This site on an ATPase from Gammaproteobacteria offers little continuous hydrophobic surface. Histidines, glutamines and charged side chains surround small nonpolar patches, so a binder must cover those patches while satisfying their polar neighbours.

Target sequence: MFEAHVQDPYQQRGKPPEPCACPDCGAICHKGCWQWGEAAADAQHLRCPACSRIHDHVPAGVLTIQGDFGVTHREEILRLVRHQEEKERAEHALERIMDIEEGEDQLTIHFTGVHLPRGVGEALKHAYQGELTIHHNQRDGQIRVSWQRAV

Starting 90-residue minibinder: GFKISYEVEDLIFVIKVQMKDEDMEDVRDIQEEEFEDEDGISLVFEPYMKKGKNVLEIYIFAESEDYVEKREELAKKAIKKIEKLLKKNQ

The two are predicted to dock like this:
């Protein structure tokens, strides 16, 4: 019974202990939100959810970029991906790229949250059209974003 | 004050709640009491800070088209409950 109700250790459902600061990235928890700022002198150290996912290699989101257009324009697409992360960083301290896997036929990008992969997918669709699909897998708790363009 | 908005695209419903920092605890209490994952529906909560105000984004995912109507019912219930709470806190 109780084991079936174990909560996702990465998803924040309550108020985190305050004052606290992440020893890995420097994000602080203040006013119920992880954010960038200066840690209080008496802040306890608590790894933030994003750094915890990075440490454990457990993504919250996956973006796959498929099709010949993406292969041909890989540098341009990677610049867009990094730009989206940079654009969102100030207000979304827990939304980060974990890794980028460059294959022959696709890019696979892992994220610490659900906001950024969706944002990157929408930016790709806006800039280059193509086919965008977004699905959340309830069993593993991951958002799965797929963008595909043949030519 | 506060502001509640939402967007819907395909299988995803996102509620965005901007509020005063003192209201966040009450809104999170509603989250814990009223919103549990259900078959075919997943919830993800992302609190963050924008221009000195707490923002809570509530992602409500339907796993397939079969769950879209149920997701919409849940989303509308959530919006109504949060709005009532925040109006009371004015």
């Amino acid at each position: 019974m109780f084991e079936a109700h174990v909560q996702d250790p990465y998803q924040q459902r309550g108020k985190p202990p305050e004052p606290c600061a992440c020893p890995d990235c420097g994000a602080i928890c203040h006013k119920g939100c992880w954010q960038w700022g200066e840690a209080a002198a008496d802040a306890q150290h608590l790894r933030c959810p994003a750094c915890s996912r990075i440490h454990d290699h457990v993504p919250a989101g996956v973006l796959t970029i498929q099709g010949d257009f993406g292969v041909t324009h890989r540098e341009e697409i990677l610049r867009l991906v990094r730009h989206q992360e940079e654009k969102e960083r100030a207000e979304h301290a827990l939304e980060r790229i974990m890794d980028i896997e460059e294959g022959e036929d696709q890019l696979t990008i892992h994220f610490t949250g659900v906001h950024l992969p969706r944002g990157v997918g929408e930016a790709l669709k806006h800039a280059y059209q193509g086919e965008l699909t977004i699905h959340h897998n309830q069993r593993d708790g991951q958002i799965r974003v797929s963008w595909q363009r043949a030519v | 004050g506060f502001k509640i908005s939402y967007e819907v695209e395909d299988l995803i419903f996102v509620i965005k709640v901007q509020m005063k920092d003192e209201d966040m605890e009450d809104v999170r209490d509603i989250q814990e009491e009223e919103f549990e994952d259900e078959d075919g529906i997943s919830l993800v909560f992302e609190p963050y800070m924008k221009k000195g105000k707490n923002v809570l984004e509530i992602y409500i995912f339907a796993e397939s088209e079969d769950y879209v109507e149920k997701r919409e019912e849940l989303a509308k219930k959530a919006i109504k409950k949060i709005e009532k709470l925040l109006k009371k806190n004015q």

All structures and effects here come from computer predictions, not measurements. Each round mutates the parent, the best design so far. Initially, binder strands 3 and 4 lie across the target's E91, H92, V114, H115 and H136, while binder helix 1 meets the target's K31 and G32.

## Round 1: positions 28, 45 and 80

R28L+F45W+K80E is predicted to improve binding. In helix 1, R28's hydrogen bond to the target's G32 backbone gives way to leucine resting against target G14 and G32, plausibly a good fit over exposed glycines. Binder W45, in strand 3, keeps its backbone bond to target Q11, and position 80 in helix 2 makes no lasting contact either way. Credit cannot be divided, and all three mutations carry forward.

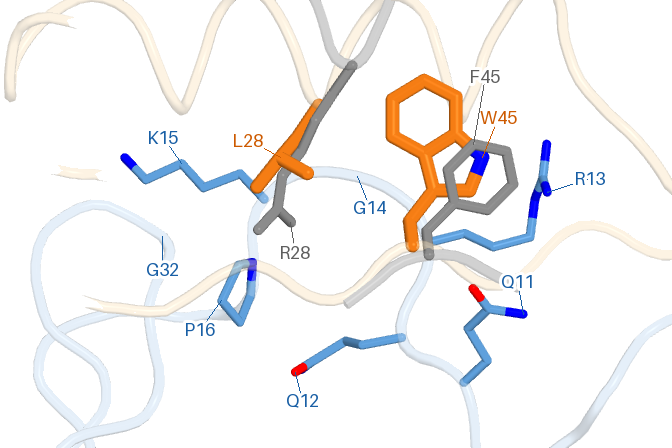
R28L and F45W near target Q11, G14 and G32, with old side chains gray, new ones orange and target residues blue. Only one of the repeated predictions is pictured each time, with dashes for its possible hydrogen bonds; some don't hold up in repeat predictions, and the text doesn't count them.

## Round 2: positions 25, 31 and 59

With E25A+Q31L+Y59R, the modelled interface deteriorates sharply, and no reliable pose emerges. In the parent, helix 1 uses E25 for a salt bridge to target K15 and Q31 for a backbone bond to target R13. Strand 4's Y59 covers target V114 and H115 and hydrogen-bonds to the latter. Arginine there might be repelled by target R118, but any of the mutations could be responsible.

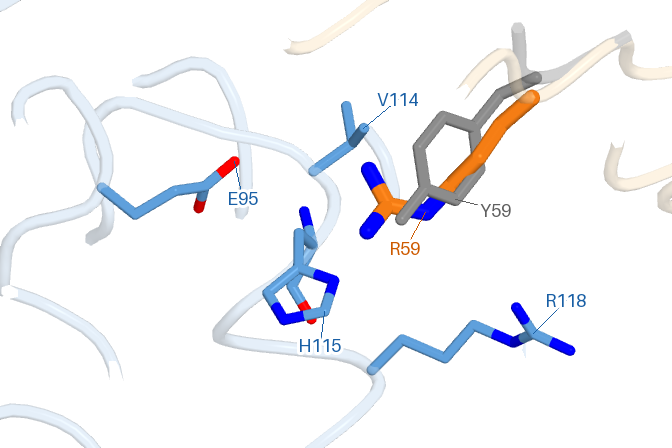
Y59R overlaid on the parent's pose, near target V114, H115 and R118.

## Round 3: position 48

Y48F is expected to hurt. This strand 3 ring lies against target E91 and H92 with or without its hydroxyl. Tyrosine may suit those polar neighbours better, although no lost hydroxyl bond is seen.

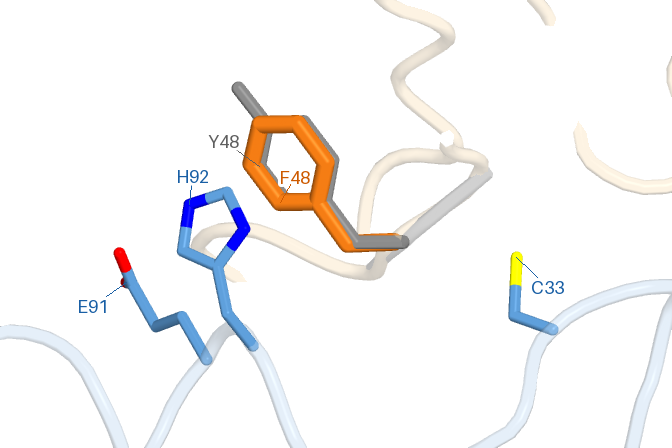
Y48F beside target C33, E91 and H92.

## Round 4: positions 28, 36 and 45

Predicted binding is greatly reduced by L28N+E36Q+W45Q. Binder N28 loses leucine's contact with target G14 and G32, Q45 only grazes target Q11, and loop residue 36 loses its faint contacts. Helix 1 also gives up contacts with target R13 and K15, suggesting that these polar replacements loosen that side of the interface.

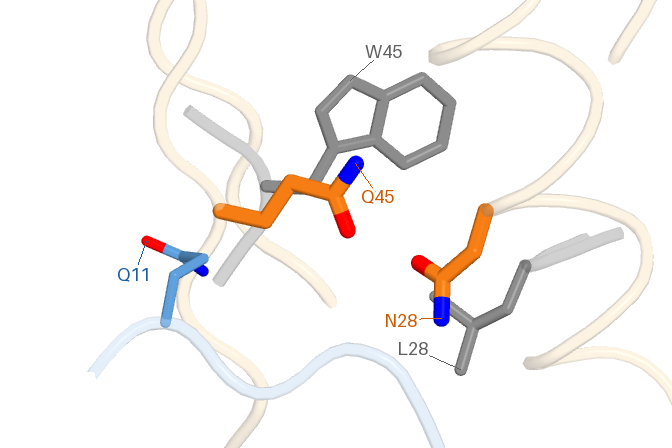
L28N and W45Q with target Q11, the parent binder overlaid on the new pose.

## Round 5: position 49

M49F is predicted to impair binding severely, leaving the binder without a dependable placement. Strand 3's methionine only brushes target C33, Q35 and E91, so its contacts hardly explain the effect. A rigid ring may fit poorly where a flexible chain can adapt.

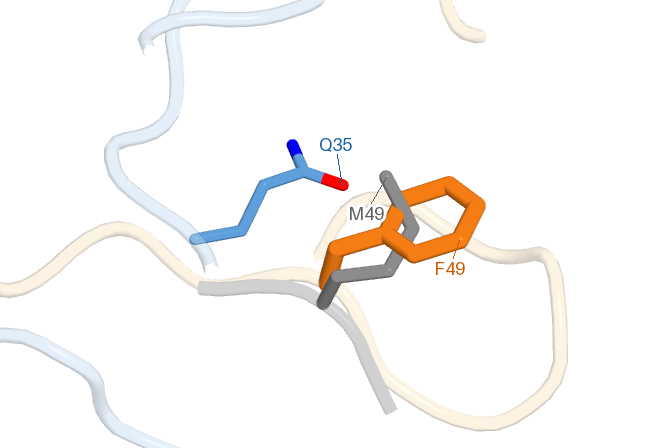
M49F near target Q35.

## Round 6: position 40

The modelled interface deteriorates with G40N. This binder loop residue keeps its backbone bond to target Q138, while binder L28 loses target G14 and other contacts rearrange. The local contacts offer no clear cause.

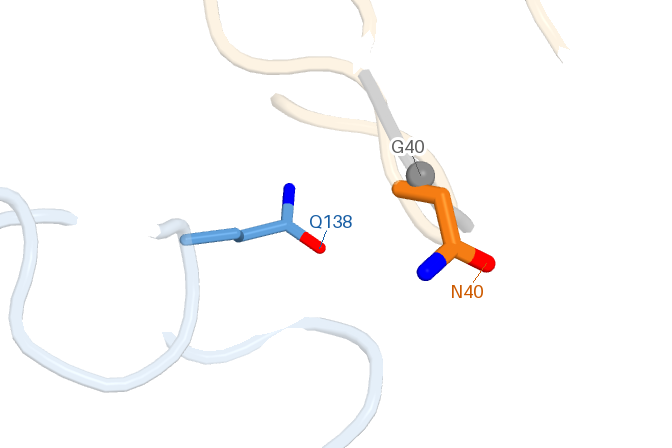
G40N beside target Q138.

## Round 7: position 63

E63M is expected to hurt. The binder's loop glutamate only skims target H136 and Q138, whereas methionine settles against both and N137. The added contact brings no benefit, perhaps because it places a nonpolar chain against polar groups.

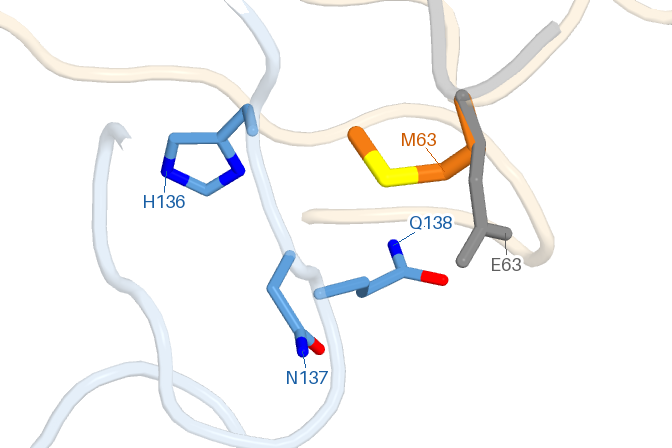
M63, replacing E63, alongside target H136, N137 and Q138.

## Round 8: position 54

Predicted binding is improved by N54P. The strand 4 asparagine's hydrogen bond to the target's K31 backbone disappears, and proline only brushes target C33. However, binder M49 now sits against target C33 and Q35, and L28 reaches target K15. Proline may help indirectly by restraining the backbone and seating its neighbours. This becomes the parent.

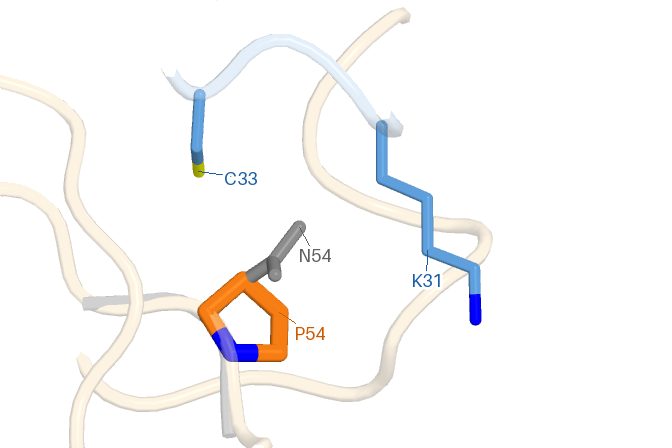
N54P near target K31 and C33.

## Round 9: positions 16, 31, 40 and 57

K16Y+Q31V+G40N+E57M is expected to help. In strand 4, methionine lies against target H92 and H115, which glutamate scarcely reached, plausibly covering their ring faces. Strand 2's Y16 lightly meets target H115, and N40 only grazes target Q138. Binder V31 abandons glutamine's hydrogen bonds to the target's Q11–G14 loop, but binder E25 now forms a salt bridge with target R13, and D21 with target K15. No mutation is individually credited. All four carry forward, including G40N, which was unfavourable alone.

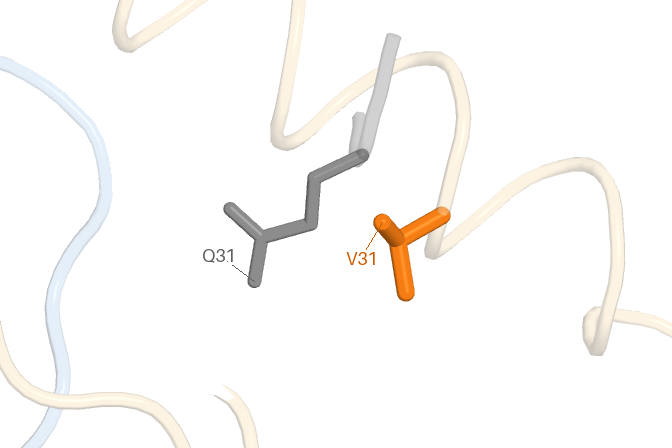
Q31V, with the parent binder overlaid on the new pose and no target residue near enough to draw.

## Round 10: positions 42, 48 and 61

S42H+Y48H+F61Y is predicted to impair binding. In strand 3, H42 lacks serine's hydrogen bond to target H136, and H48 keeps target H92 but loses E91. In strand 4, Y61 retains target H136 and I143 but leaves V114. Each substitution gives something up, so the cause is unresolved.

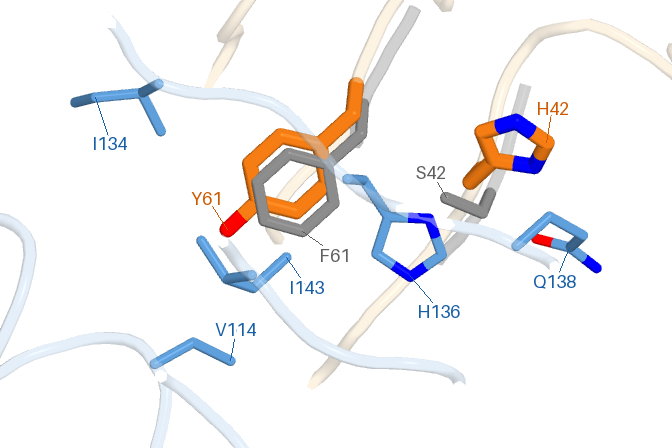
F61Y and S42H near target V114, H136, Q138 and I143.

## Round 11: positions 25, 54 and 63

E25Q+P54T+E63Q leaves predicted binding essentially unchanged. Binder Q25 loses the salt bridge to target R13, while T54 and Q63 gain hydrogen bonds to the target backbone at K31 and H136, respectively. Gains and losses may cancel, and the parent stays.

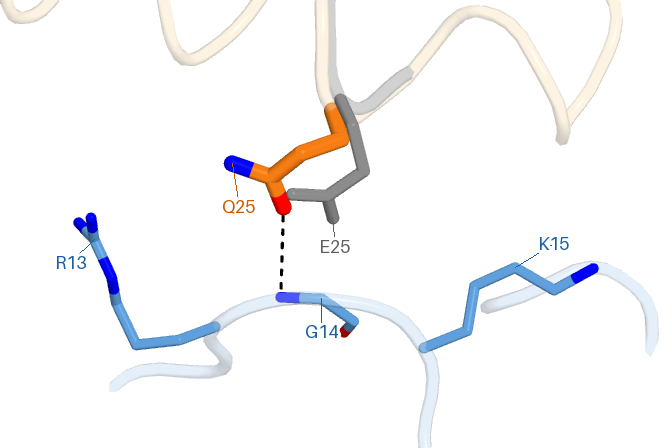
E25Q beside target R13, G14 and K15.

## Round 12: positions 32, 48 and 61

Under E32R+Y48L+F61L, predicted binding is reduced. Helix 1's R32 puts positive charge beside target R13, where glutamate made a salt bridge. Binder L48 makes only glancing contact with target E91 and H92, and L61 loses target V114 and I143. Both repulsion and reduced coverage could contribute.

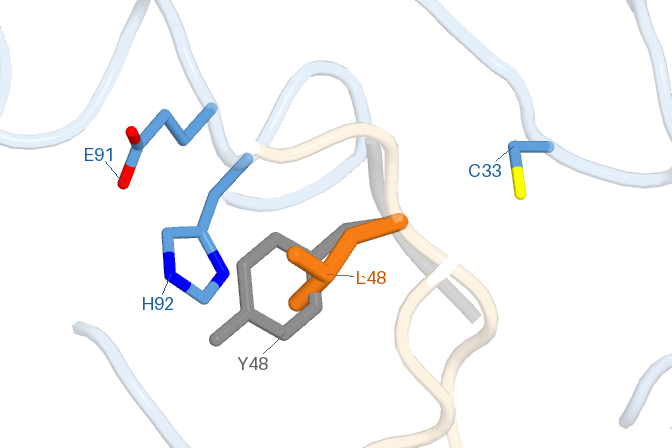
Y48L near target C33, E91 and H92.

## Round 13: positions 41, 61 and 63

I41S+F61H+E63N is expected to hurt badly. The pose shifts, with strand 3's S41, along with binder H61 and N63, hydrogen-bonding to target H136. Position 61 loses target V114 and I143, suggesting that polar bonds are a poor exchange for nonpolar cover. Removing isoleucine could also disturb the binder's fold.

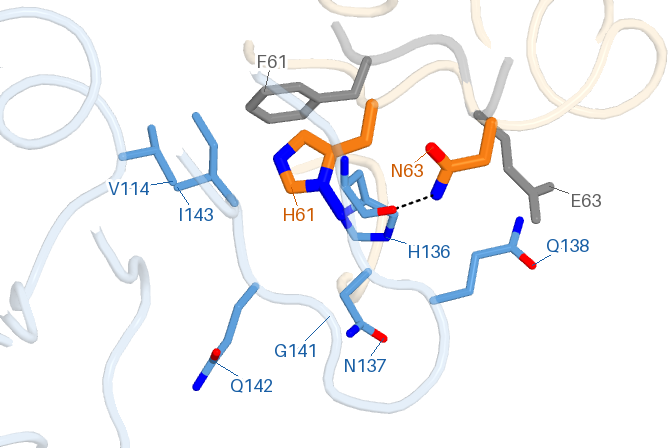
F61H and E63N near target V114, H136, Q138 and I143.

## Round 14: position 21

The modelled interface fares about the same with D21Y. Helix 1 trades a salt bridge to target K15 for ring contact with target K15 and G32, and still touches target K31. Either chemistry seems acceptable, and the parent keeps aspartate.

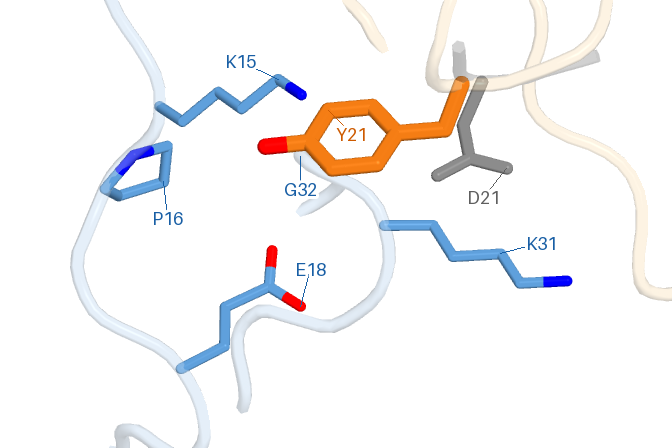
D21Y among target K15, K31 and G32.

## Round 15: positions 12, 42, 49 and 57

I12V+S42N+M49F+M57K is predicted to impair binding greatly. Strand 2's shorter V12 retreats from target R118 and I134, while binder K57 loses target H92 and brings like charge near R118. Binder N42 adds a hydrogen bond to target Q138, and F49 spreads onto target H30 and K31, without rescuing the design. The result agrees with M49F's earlier penalty but does not isolate it.

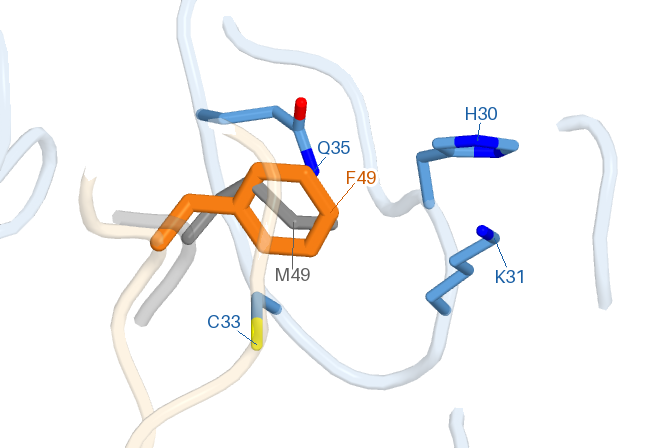
M49F against target H30, K31, C33 and Q35.

## Round 16: position 45

Predicted binding is about the same after W45F. Phenylalanine loses target Q12 but keeps the backbone bond to target Q11 and ring contact with Q11 and R13. The smaller aromatic appears sufficient, though the parent retains tryptophan.

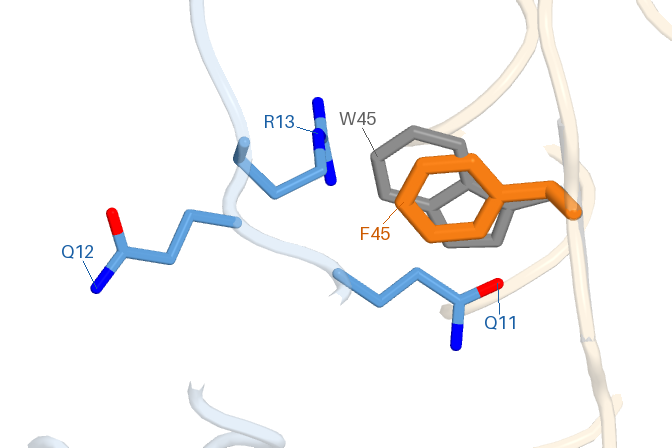
W45F beside target Q11, Q12 and R13.

## What the target asks for

The best design comes from round 9 and carries K16Y+R28L+Q31V+G40N+F45W+N54P+E57M+K80E. Its interface is confidently modelled, and its predicted binding is far better than the start's.

Final sequence: GFKISYEVEDLIFVIYVQMKDEDMEDVLDIVEEEFEDEDNISLVWEPYMKKGKPVLMIYIFAESEDYVEKREELAKKAIEKIEKLLKKNQ

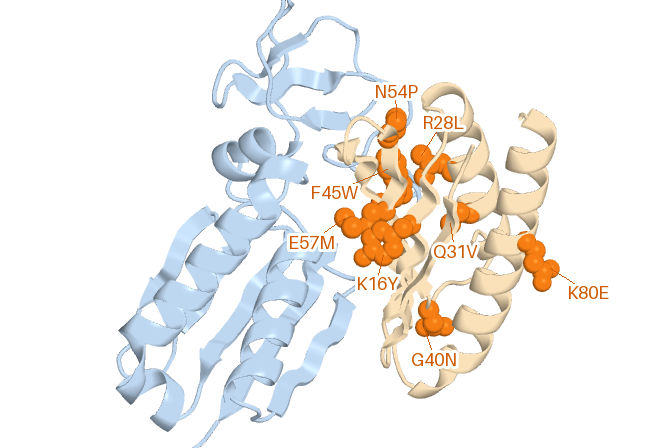
The final complex, with the target pale blue, the binder pale orange and side chains differing from the start as orange spheres.

The predictions favor a binder sheet presenting rings and nonpolar chains. Single mutations support tyrosine at 48 against target E91 and H92, methionine at 49 by target C33 and Q35, and proline at 54. Either tested aromatic serves at 45. Combined mutations suggest keeping binder F61 over target V114, H136 and I143, Y59 and M57 at target H115, and I12 at target I134.

Along helix 1, the favored design surrounds target R13 with acidic E25, D29 and E32 alongside nonpolar L28, while position 21 accepts aspartate or tyrosine. The predictions argue against phenylalanine at binder positions 48 or 49 and methionine at 63. More tentatively, they disfavor positive charge near target R13 or R118, and substitutions at 61 that uncover target V114.